Researcher: The target is a six-bladed beta-propeller from a Marinimicrobia bacterium.

Target sequence: MKNYFTGFFTAMCLTGSLFILMGSRSQFHQDIIANSIIVPNSDGSMTILDGNGITTYNDEGKVVSTLGKKNDEQGHLLLSNKDGNTMCYLGSGSYGGTLLTYNIRGKETSQLGTGKRSHGGLMIYNRNGINVAELTTFDNGDYFRGDGGLILNDRNGEDVWVQDGRKEIK

Starting minibinder: GRRKKTEKDDEEDKKANIVIKLLLRSIRTLQKFLEKTSSKILRAILIAAIQANIQQISNIVQKKVDRQAEYADFDDD

Folding the sequences together gives this model.
Amino acid sequence: MKNYFTGFFTAMCLTGSLFILMGSRSQFHQDIIANSIIVPNSDGSMTILDGNGITTYNDEGKVVSTLGKKNDEQGHLLLSNKDGNTMCYLGSGSYGGTLLTYNIRGKETSQLGTGKRSHGGLMIYNRNGINVAELTTFDNGDYFRGDGGLILNDRNGEDVWVQDGRKEIK
Amino acid sequence: GRRKKTEKDDEEDKKANIVIKLLLRSIRTLQKFLEKTSSKILRAILIAAIQANIQQISNIVQKKVDRQAEYADFDDD
């Protein structure tokens, strides 16, 4: 909490990106060089472009979208509803790229992603956040074969039906 | 498994939203003063204040995305 209020106090120290926005009204044919660009809306929402990307805020201070990067980290796209709850995330996990979707209660409903074995997969979750279907690869028991795998679970996440893509399966 | 969102994470998000709201209001107020001010010194101070507010908001947004990335590990095991 203290660090947020000190941010306002330190605001007095820097030359601002809005200076370029106001100056560029009269400059029709020049590049824009700015630390940031602020586009306020009369409804209280605001979009801000800075060195890390483009973020739109609603009038309650909720991040409704951001497309960008985290400093020297990989890129991301985050989309939220009007209450600030994440609805979609496209970015990186520990093992590679991923796409997540969420319901309005914040429970994950699907993930297309990259797992720790450098493989692809798709998970489907029910309304309570429990995994009920999975398309993935298997590597148990047979060196790193990578056969395709399809798993269907009951509503509690218990495996009910499992099929792999081996030719010899009967 | 992957990290799951906690009640502490929800409280951090609520606090962050309040701070962002205050910083955005500050930016709008400073912009209004900047529109009315012709002094070069005062304009420079107002621009620096706006830029510092933007930096603080950016830090908060980056922390929010960091938490989201912690939840994003694909765990099919």

Modeller: All structures and effects on binding here are computational predictions, not measurements.

Researcher: The first trial changes the binder by Ala69Asp + Ala72Leu. What happens?

Modeller: It is predicted to bind far more weakly, so the starting design stays. Asp69, on the second helix, forms a salt bridge with target Lys70 but sits near the target's acidic Asp72. Leu72, in the tail loop, extends alanine's contact with target Tyr89 to Ser92 and Thr98. However, binder Ile54, Lys64 and Asp66 lose packing, suggesting that the larger side chains unsettle the helix.

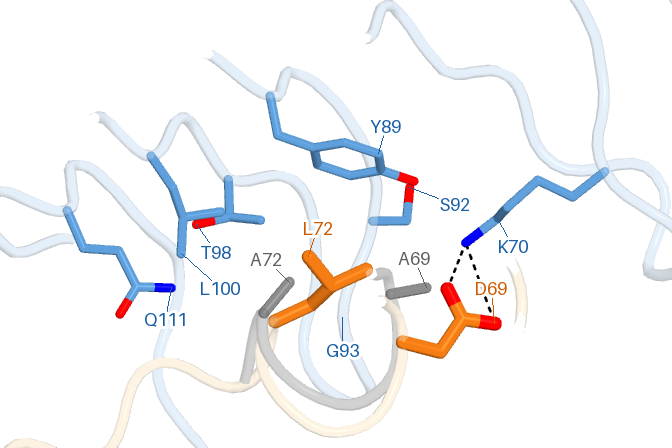
Ala69Asp and Ala72Leu near target Lys70, Tyr89 and Thr98, with old side chains gray, new ones orange and target residues blue. In every panel, a dashed line is a polar contact in that particular model; a bond that most other predictions lack is treated as absent in the text.

Researcher: What about Gln31Leu + Ile54Val + Gln68Ile?

Modeller: This is predicted to boost binding and becomes the working design. Ile68, on the second helix, gives up glutamine's hydrogen bonds to target Thr86 and Tyr102 but still rests on Leu78 and Tyr89, which may prefer a nonpolar partner. Val54 keeps target Ile38 and lets go of Ser36, while position 31 only grazes the target either way. No mutation can be credited alone.

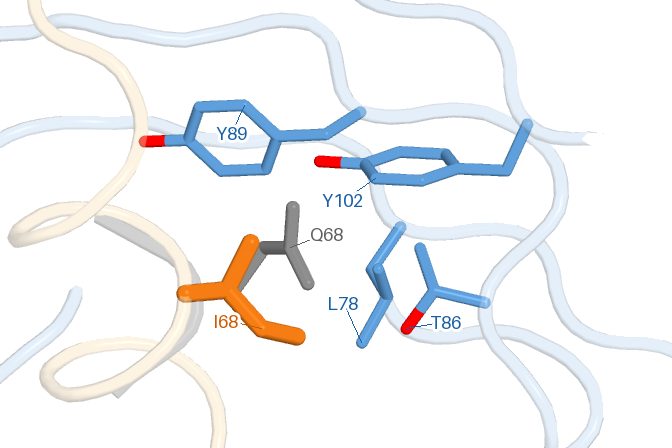
Gln68Ile beside target Leu78, Thr86, Tyr89 and Tyr102.

Researcher: And Leu24Lys + Arg28Gln + Ala72Pro?

Modeller: By the model, it is far less likely to bind, and we drop it. No reliable pose emerges, so only the old contacts offer clues. On the first helix, Leu24 lies against target Met46 and Tyr57, an awkward place for a charge, and Arg28 hydrogen-bonds to the backbone of Gly44 and Ser45. Proline could also distort the tail where its backbone bonds to target Gln111.

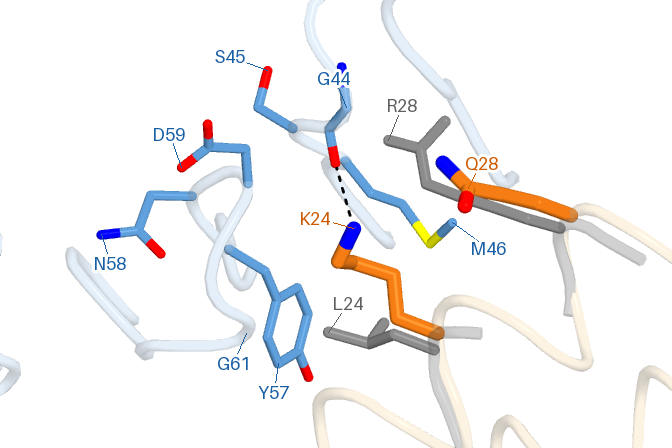
Leu24Lys and Arg28Gln with target Gly44, Ser45, Met46 and Tyr57.

Researcher: How does Val54Tyr + Ser58Arg + Ala69Glu fare?

Modeller: It is predicted to bind more weakly and is set aside. Tyr54 leaves target Ile38 for Ile48 and Asp50. Arg58 trades serine's hydrogen bonds to target Asp50 and Asn52 for a salt bridge with Asp50. Glu69 pairs with target Lys70 but approaches Glu73. Binder Val61 and Gln62 lose contacts, so the added bulk may displace the second helix.

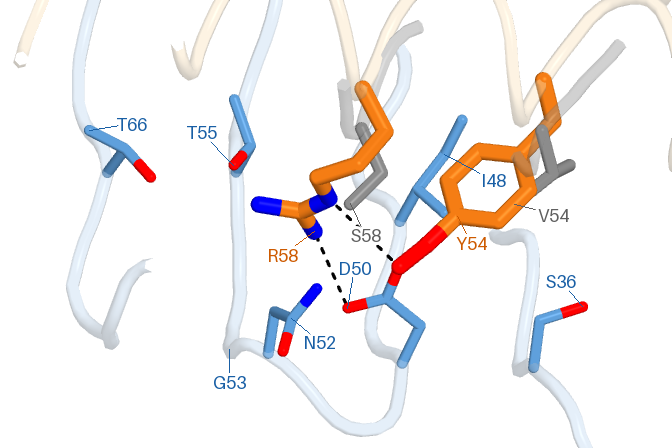
Val54Tyr and Ser58Arg near target Ile48, Asp50 and Asn52.

Researcher: Next is Arg28Lys + Phe74Asn.

Modeller: These mutations are predicted to diminish binding greatly, so neither is kept. In the tail, Phe74 lies across target Gln111, Gly113 to Gly115 and Gly121 to Met123. Glycines leave the backbone exposed, offering a surface for a flat ring. Asn74 makes only a backbone hydrogen bond with target Lys116. Lys28 retains arginine's bond to target Gly44 but loses the one to Ser45.

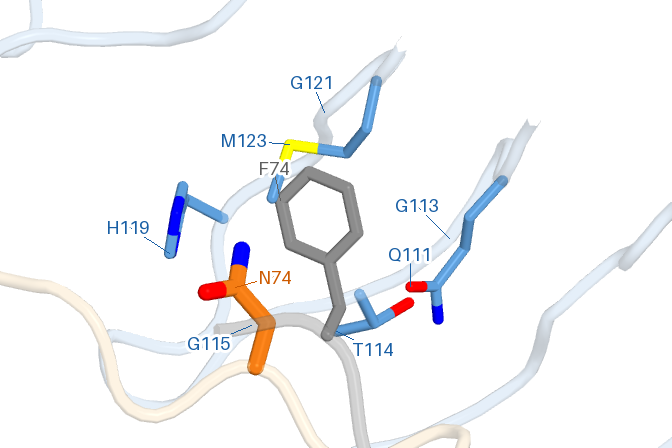
Phe74Asn by target Gln111, Gly113, Gly115 and Met123.

Researcher: What does Ile27Leu + Leu31Ser + Phe74Arg do?

Modeller: Binding is predicted to be much weaker, and the working design stands. Arg74 finds no lasting contact to replace the ring's. Leu27 only brushes target Ile38 and Met46, where isoleucine sat snugly, and Ser31 loses leucine's faint touch. Both the first helix and the tail appear to lose their hold.

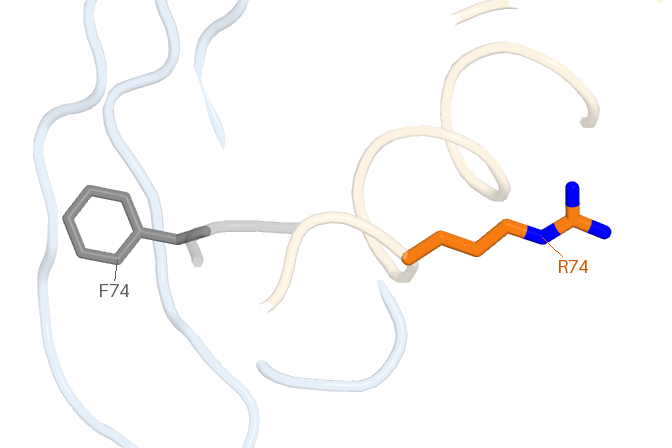
Phe74Arg with the old binder laid onto the new pose, where no target residue is close enough to draw.

Researcher: And Arg2Tyr + Ile20His + Phe74His?

Modeller: This design is far less likely to bind, by the model, and is discarded. Its placement is too uncertain to read new contacts. Tyrosine cannot replace Arg2's salt bridge with target Glu108. Histidine is more polar than either Ile20, which rests on target Tyr57 and Gly61, or Phe74. Any of these could contribute.

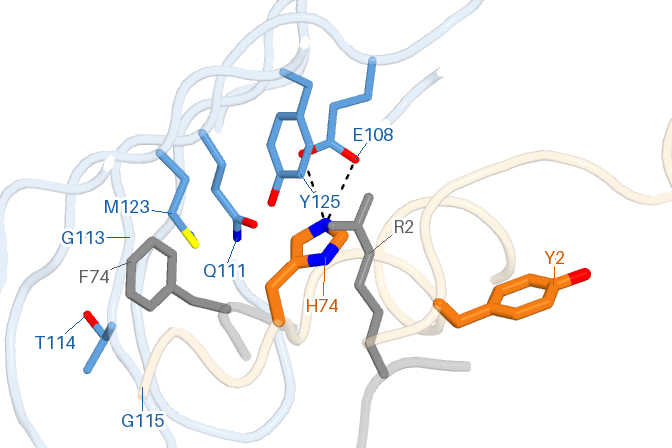
Phe74His and Arg2Tyr with target Glu108, Gln111, Met123 and Tyr125.

Researcher: What follows from Val65Ser + Asp73Ser + Phe74Ile?

Modeller: It is predicted to bind much more weakly and is not carried forward. Ile74 covers most of phenylalanine's patch, and Ser65 adds a hydrogen bond to target His76. But Ser73 lacks aspartate's bonds to target Ser94, the pose shifts, and binder Arg2 loses its salt bridge. A nonpolar residue at 74 is apparently not enough in this combination.

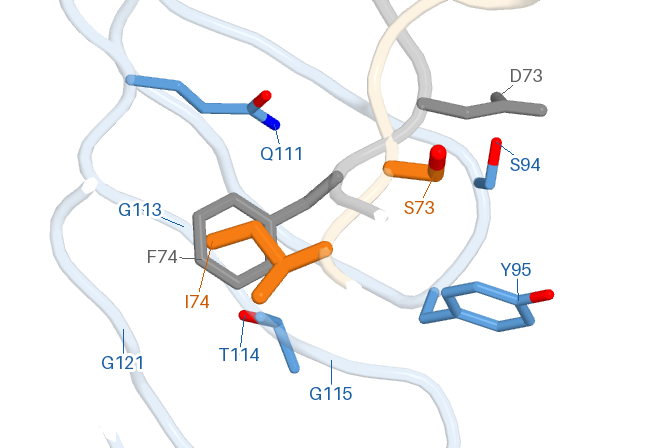
Phe74Ile and Asp73Ser near target Ser94, Tyr95, Gln111 and Gly113.

Researcher: How about Arg2Tyr + Ala72Met + Asp76Asn?

Modeller: A large loss of binding is predicted, so we keep none of them. Asp76 forms a salt bridge with target Arg117 and hydrogen bonds with His119 and Thr136, whereas neutral Asn76 holds nothing steadily. Tyr2 also disengages, Met72 leaves target Tyr89, and the binder shifts. Removing charged anchors at both ends of the chain is a plausible cause.

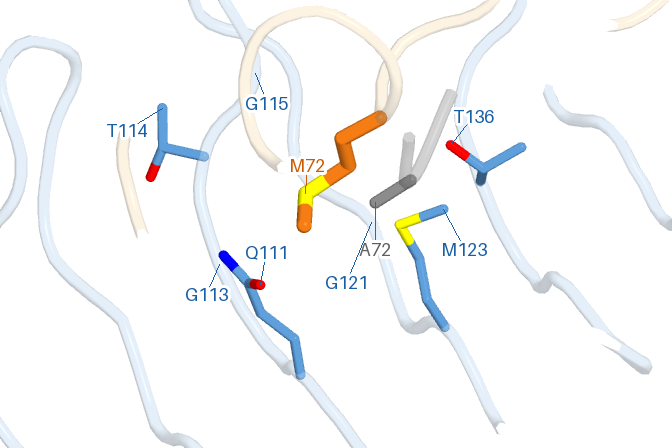
Ala72Met near target Gln111, Gly113 and Met123, with the old binder laid onto the new pose.

Researcher: What about Ile57Leu + Asp66Gln?

Modeller: The pair is predicted to bind more tightly and becomes the working design. Both sit on the second helix and keep their partners, Leu57 against target Tyr57 and Gln66 against target Lys70. A few contacts elsewhere disappear, so the contacts do not explain the gain. Leucine and glutamine generally favor helices more than the residues they replace, which might help.

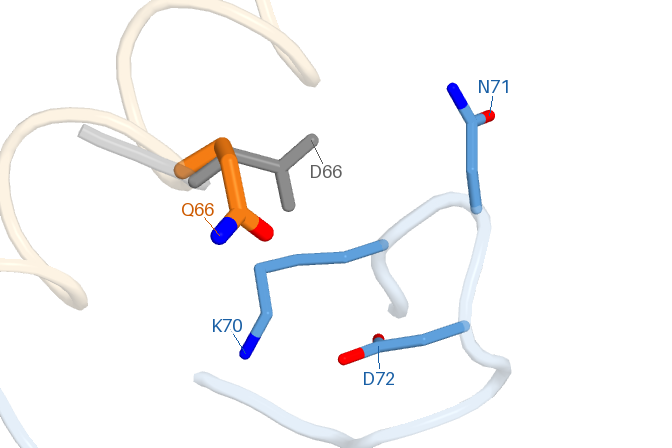
Asp66Gln beside target Lys70, Asn71 and Asp72.

Researcher: Then Ala48Asn + Gln66Asp + Ala69Ser?

Modeller: Predicted binding is about the same, so the working design stays. Restored Asp66 gains a hydrogen bond to target Asn71 but sits near Asp72, and these effects may offset each other. Position 48 has no stable contact before or after, and Ser69 skims the target as alanine does. Glutamine at 66 seems dispensable here.

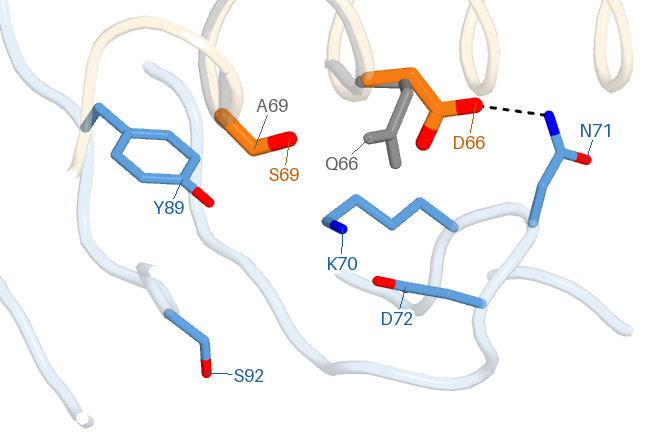
Gln66Asp and Ala69Ser near target Lys70, Asn71, Asp72 and Tyr89.

Researcher: And Leu57Ile + Val65Leu?

Modeller: This is predicted to diminish binding and is dropped. Ile57 still meets target Tyr57. Leu65 keeps target His76 but exchanges Lys70 for Thr66 and Leu78, while binder Val61 loses Thr66. The longer side chain may crowd its neighbor, although reversing position 57 could also be responsible.

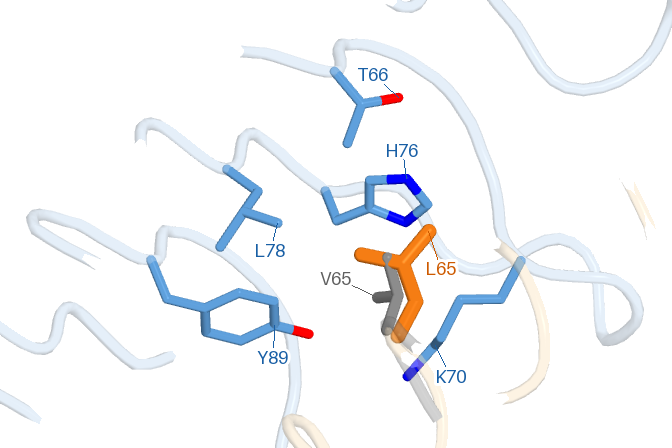
Val65Leu among target Thr66, Lys70, His76 and Leu78.

Researcher: What does Ile27Met + Lys64Thr + Ile68Phe give?

Modeller: By the model it is less likely to bind, so we leave it. Phe68 extends isoleucine's contacts to target Thr86 and Tyr102. However, Met27 loses target Ile38, Thr64 loses lysine's contact with Val63, and binder Ala72 comes off Tyr89. The ring may fail to offset these losses, or may itself be too bulky.

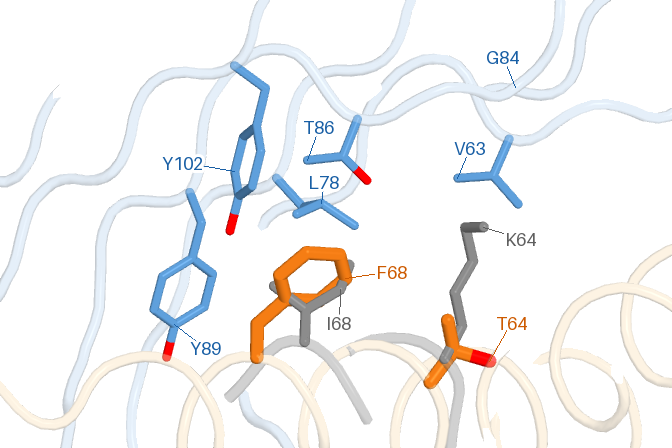
Ile68Phe and Lys64Thr with target Val63, Leu78, Thr86, Tyr89 and Tyr102.

Researcher: How does Lys63Ala + Ala69Ser compare?

Modeller: Binding is predicted to be essentially unchanged, and neither is adopted. Ser69 hydrogen-bonds to target Lys70 while binder Gln66 stops touching it, perhaps an even trade. Position 63 stays clear of the target with either side chain.

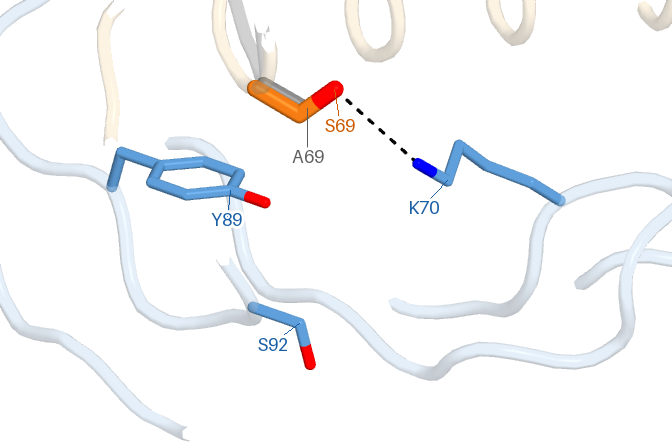
Ala69Ser beside target Lys70, Tyr89 and Ser92.

Researcher: And Ser38Lys + Ala69Ser?

Modeller: The model predicts no real difference, so the working design remains. Position 38, in the loop between the helices, has no settled contact before or after. Ser69 only grazes target Lys70 here, so its hydrogen bond seems unreliable.

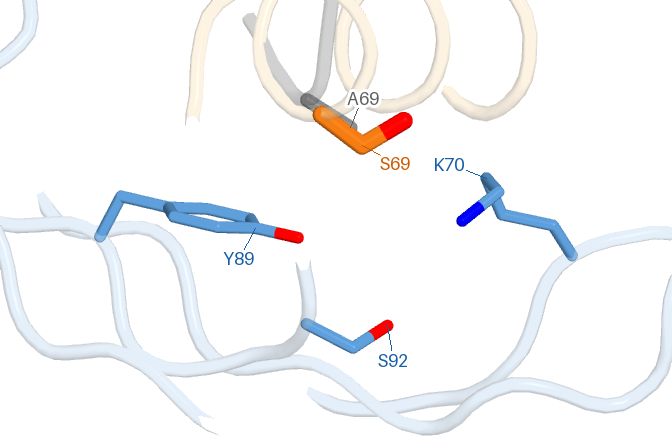
Ala69Ser with target Lys70, Tyr89 and Ser92.

Researcher: What about Ile18Lys + Ala69Ser?

Modeller: It is predicted to bind about as tightly and is not taken up. Neither side chain at 18, on the first helix, engages the target, and Ser69 again touches it only lightly, which probably explains the tolerance.

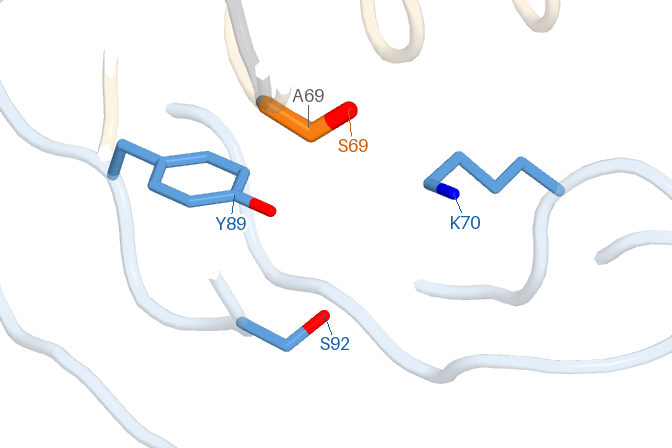
Ala69Ser near target Lys70, Tyr89 and Ser92.

Researcher: Which design is best overall?

Modeller: The one carrying Gln31Leu + Ile54Val + Ile57Leu + Asp66Gln + Gln68Ile. It has a confidently modelled interface and is predicted to bind far more tightly than the start.

Final sequence: GRRKKTEKDDEEDKKANIVIKLLLRSIRTLLKFLEKTSSKILRAILIAAIQANVQQLSNIVQKKVQRIAEYADFDDD

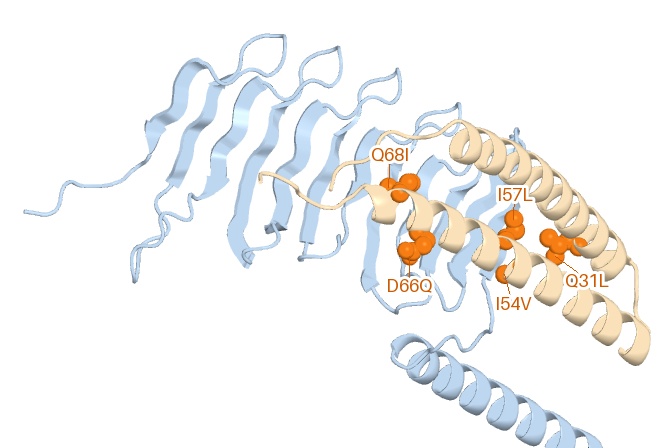
The final complex, with the target pale blue, the binder pale orange and the changed side chains as orange spheres.

Researcher: What does this target want from a binder?

Modeller: The mutations come in groups, so individual preferences are inferences. The predictions favor aliphatic side chains at binder positions 20, 24, 27, 54, 57 and 61, covering target Ile38, Met46 and Tyr57. They also favor compact Val65 against target His76 and Ile68 against Leu78 and Tyr89.

In the tail, they favor small Ala72 and the Phe74 ring on the glycine-rich patch. Every design replacing either is predicted to bind far more weakly. The polar anchors to preserve are binder Arg2 to target Glu108, Arg28 to the backbone around Gly44, Ser58 to Asp50 and Asn52, Asp73 to Ser94, and Asp76 to Arg117.

Binder positions 18, 38, 48 and 63 appear tolerant, and 69 accepts alanine or serine. The predictions argue against acids at 69, polar residues on the nonpolar face, and extra bulk along the second helix's contact surface, even when it adds contacts.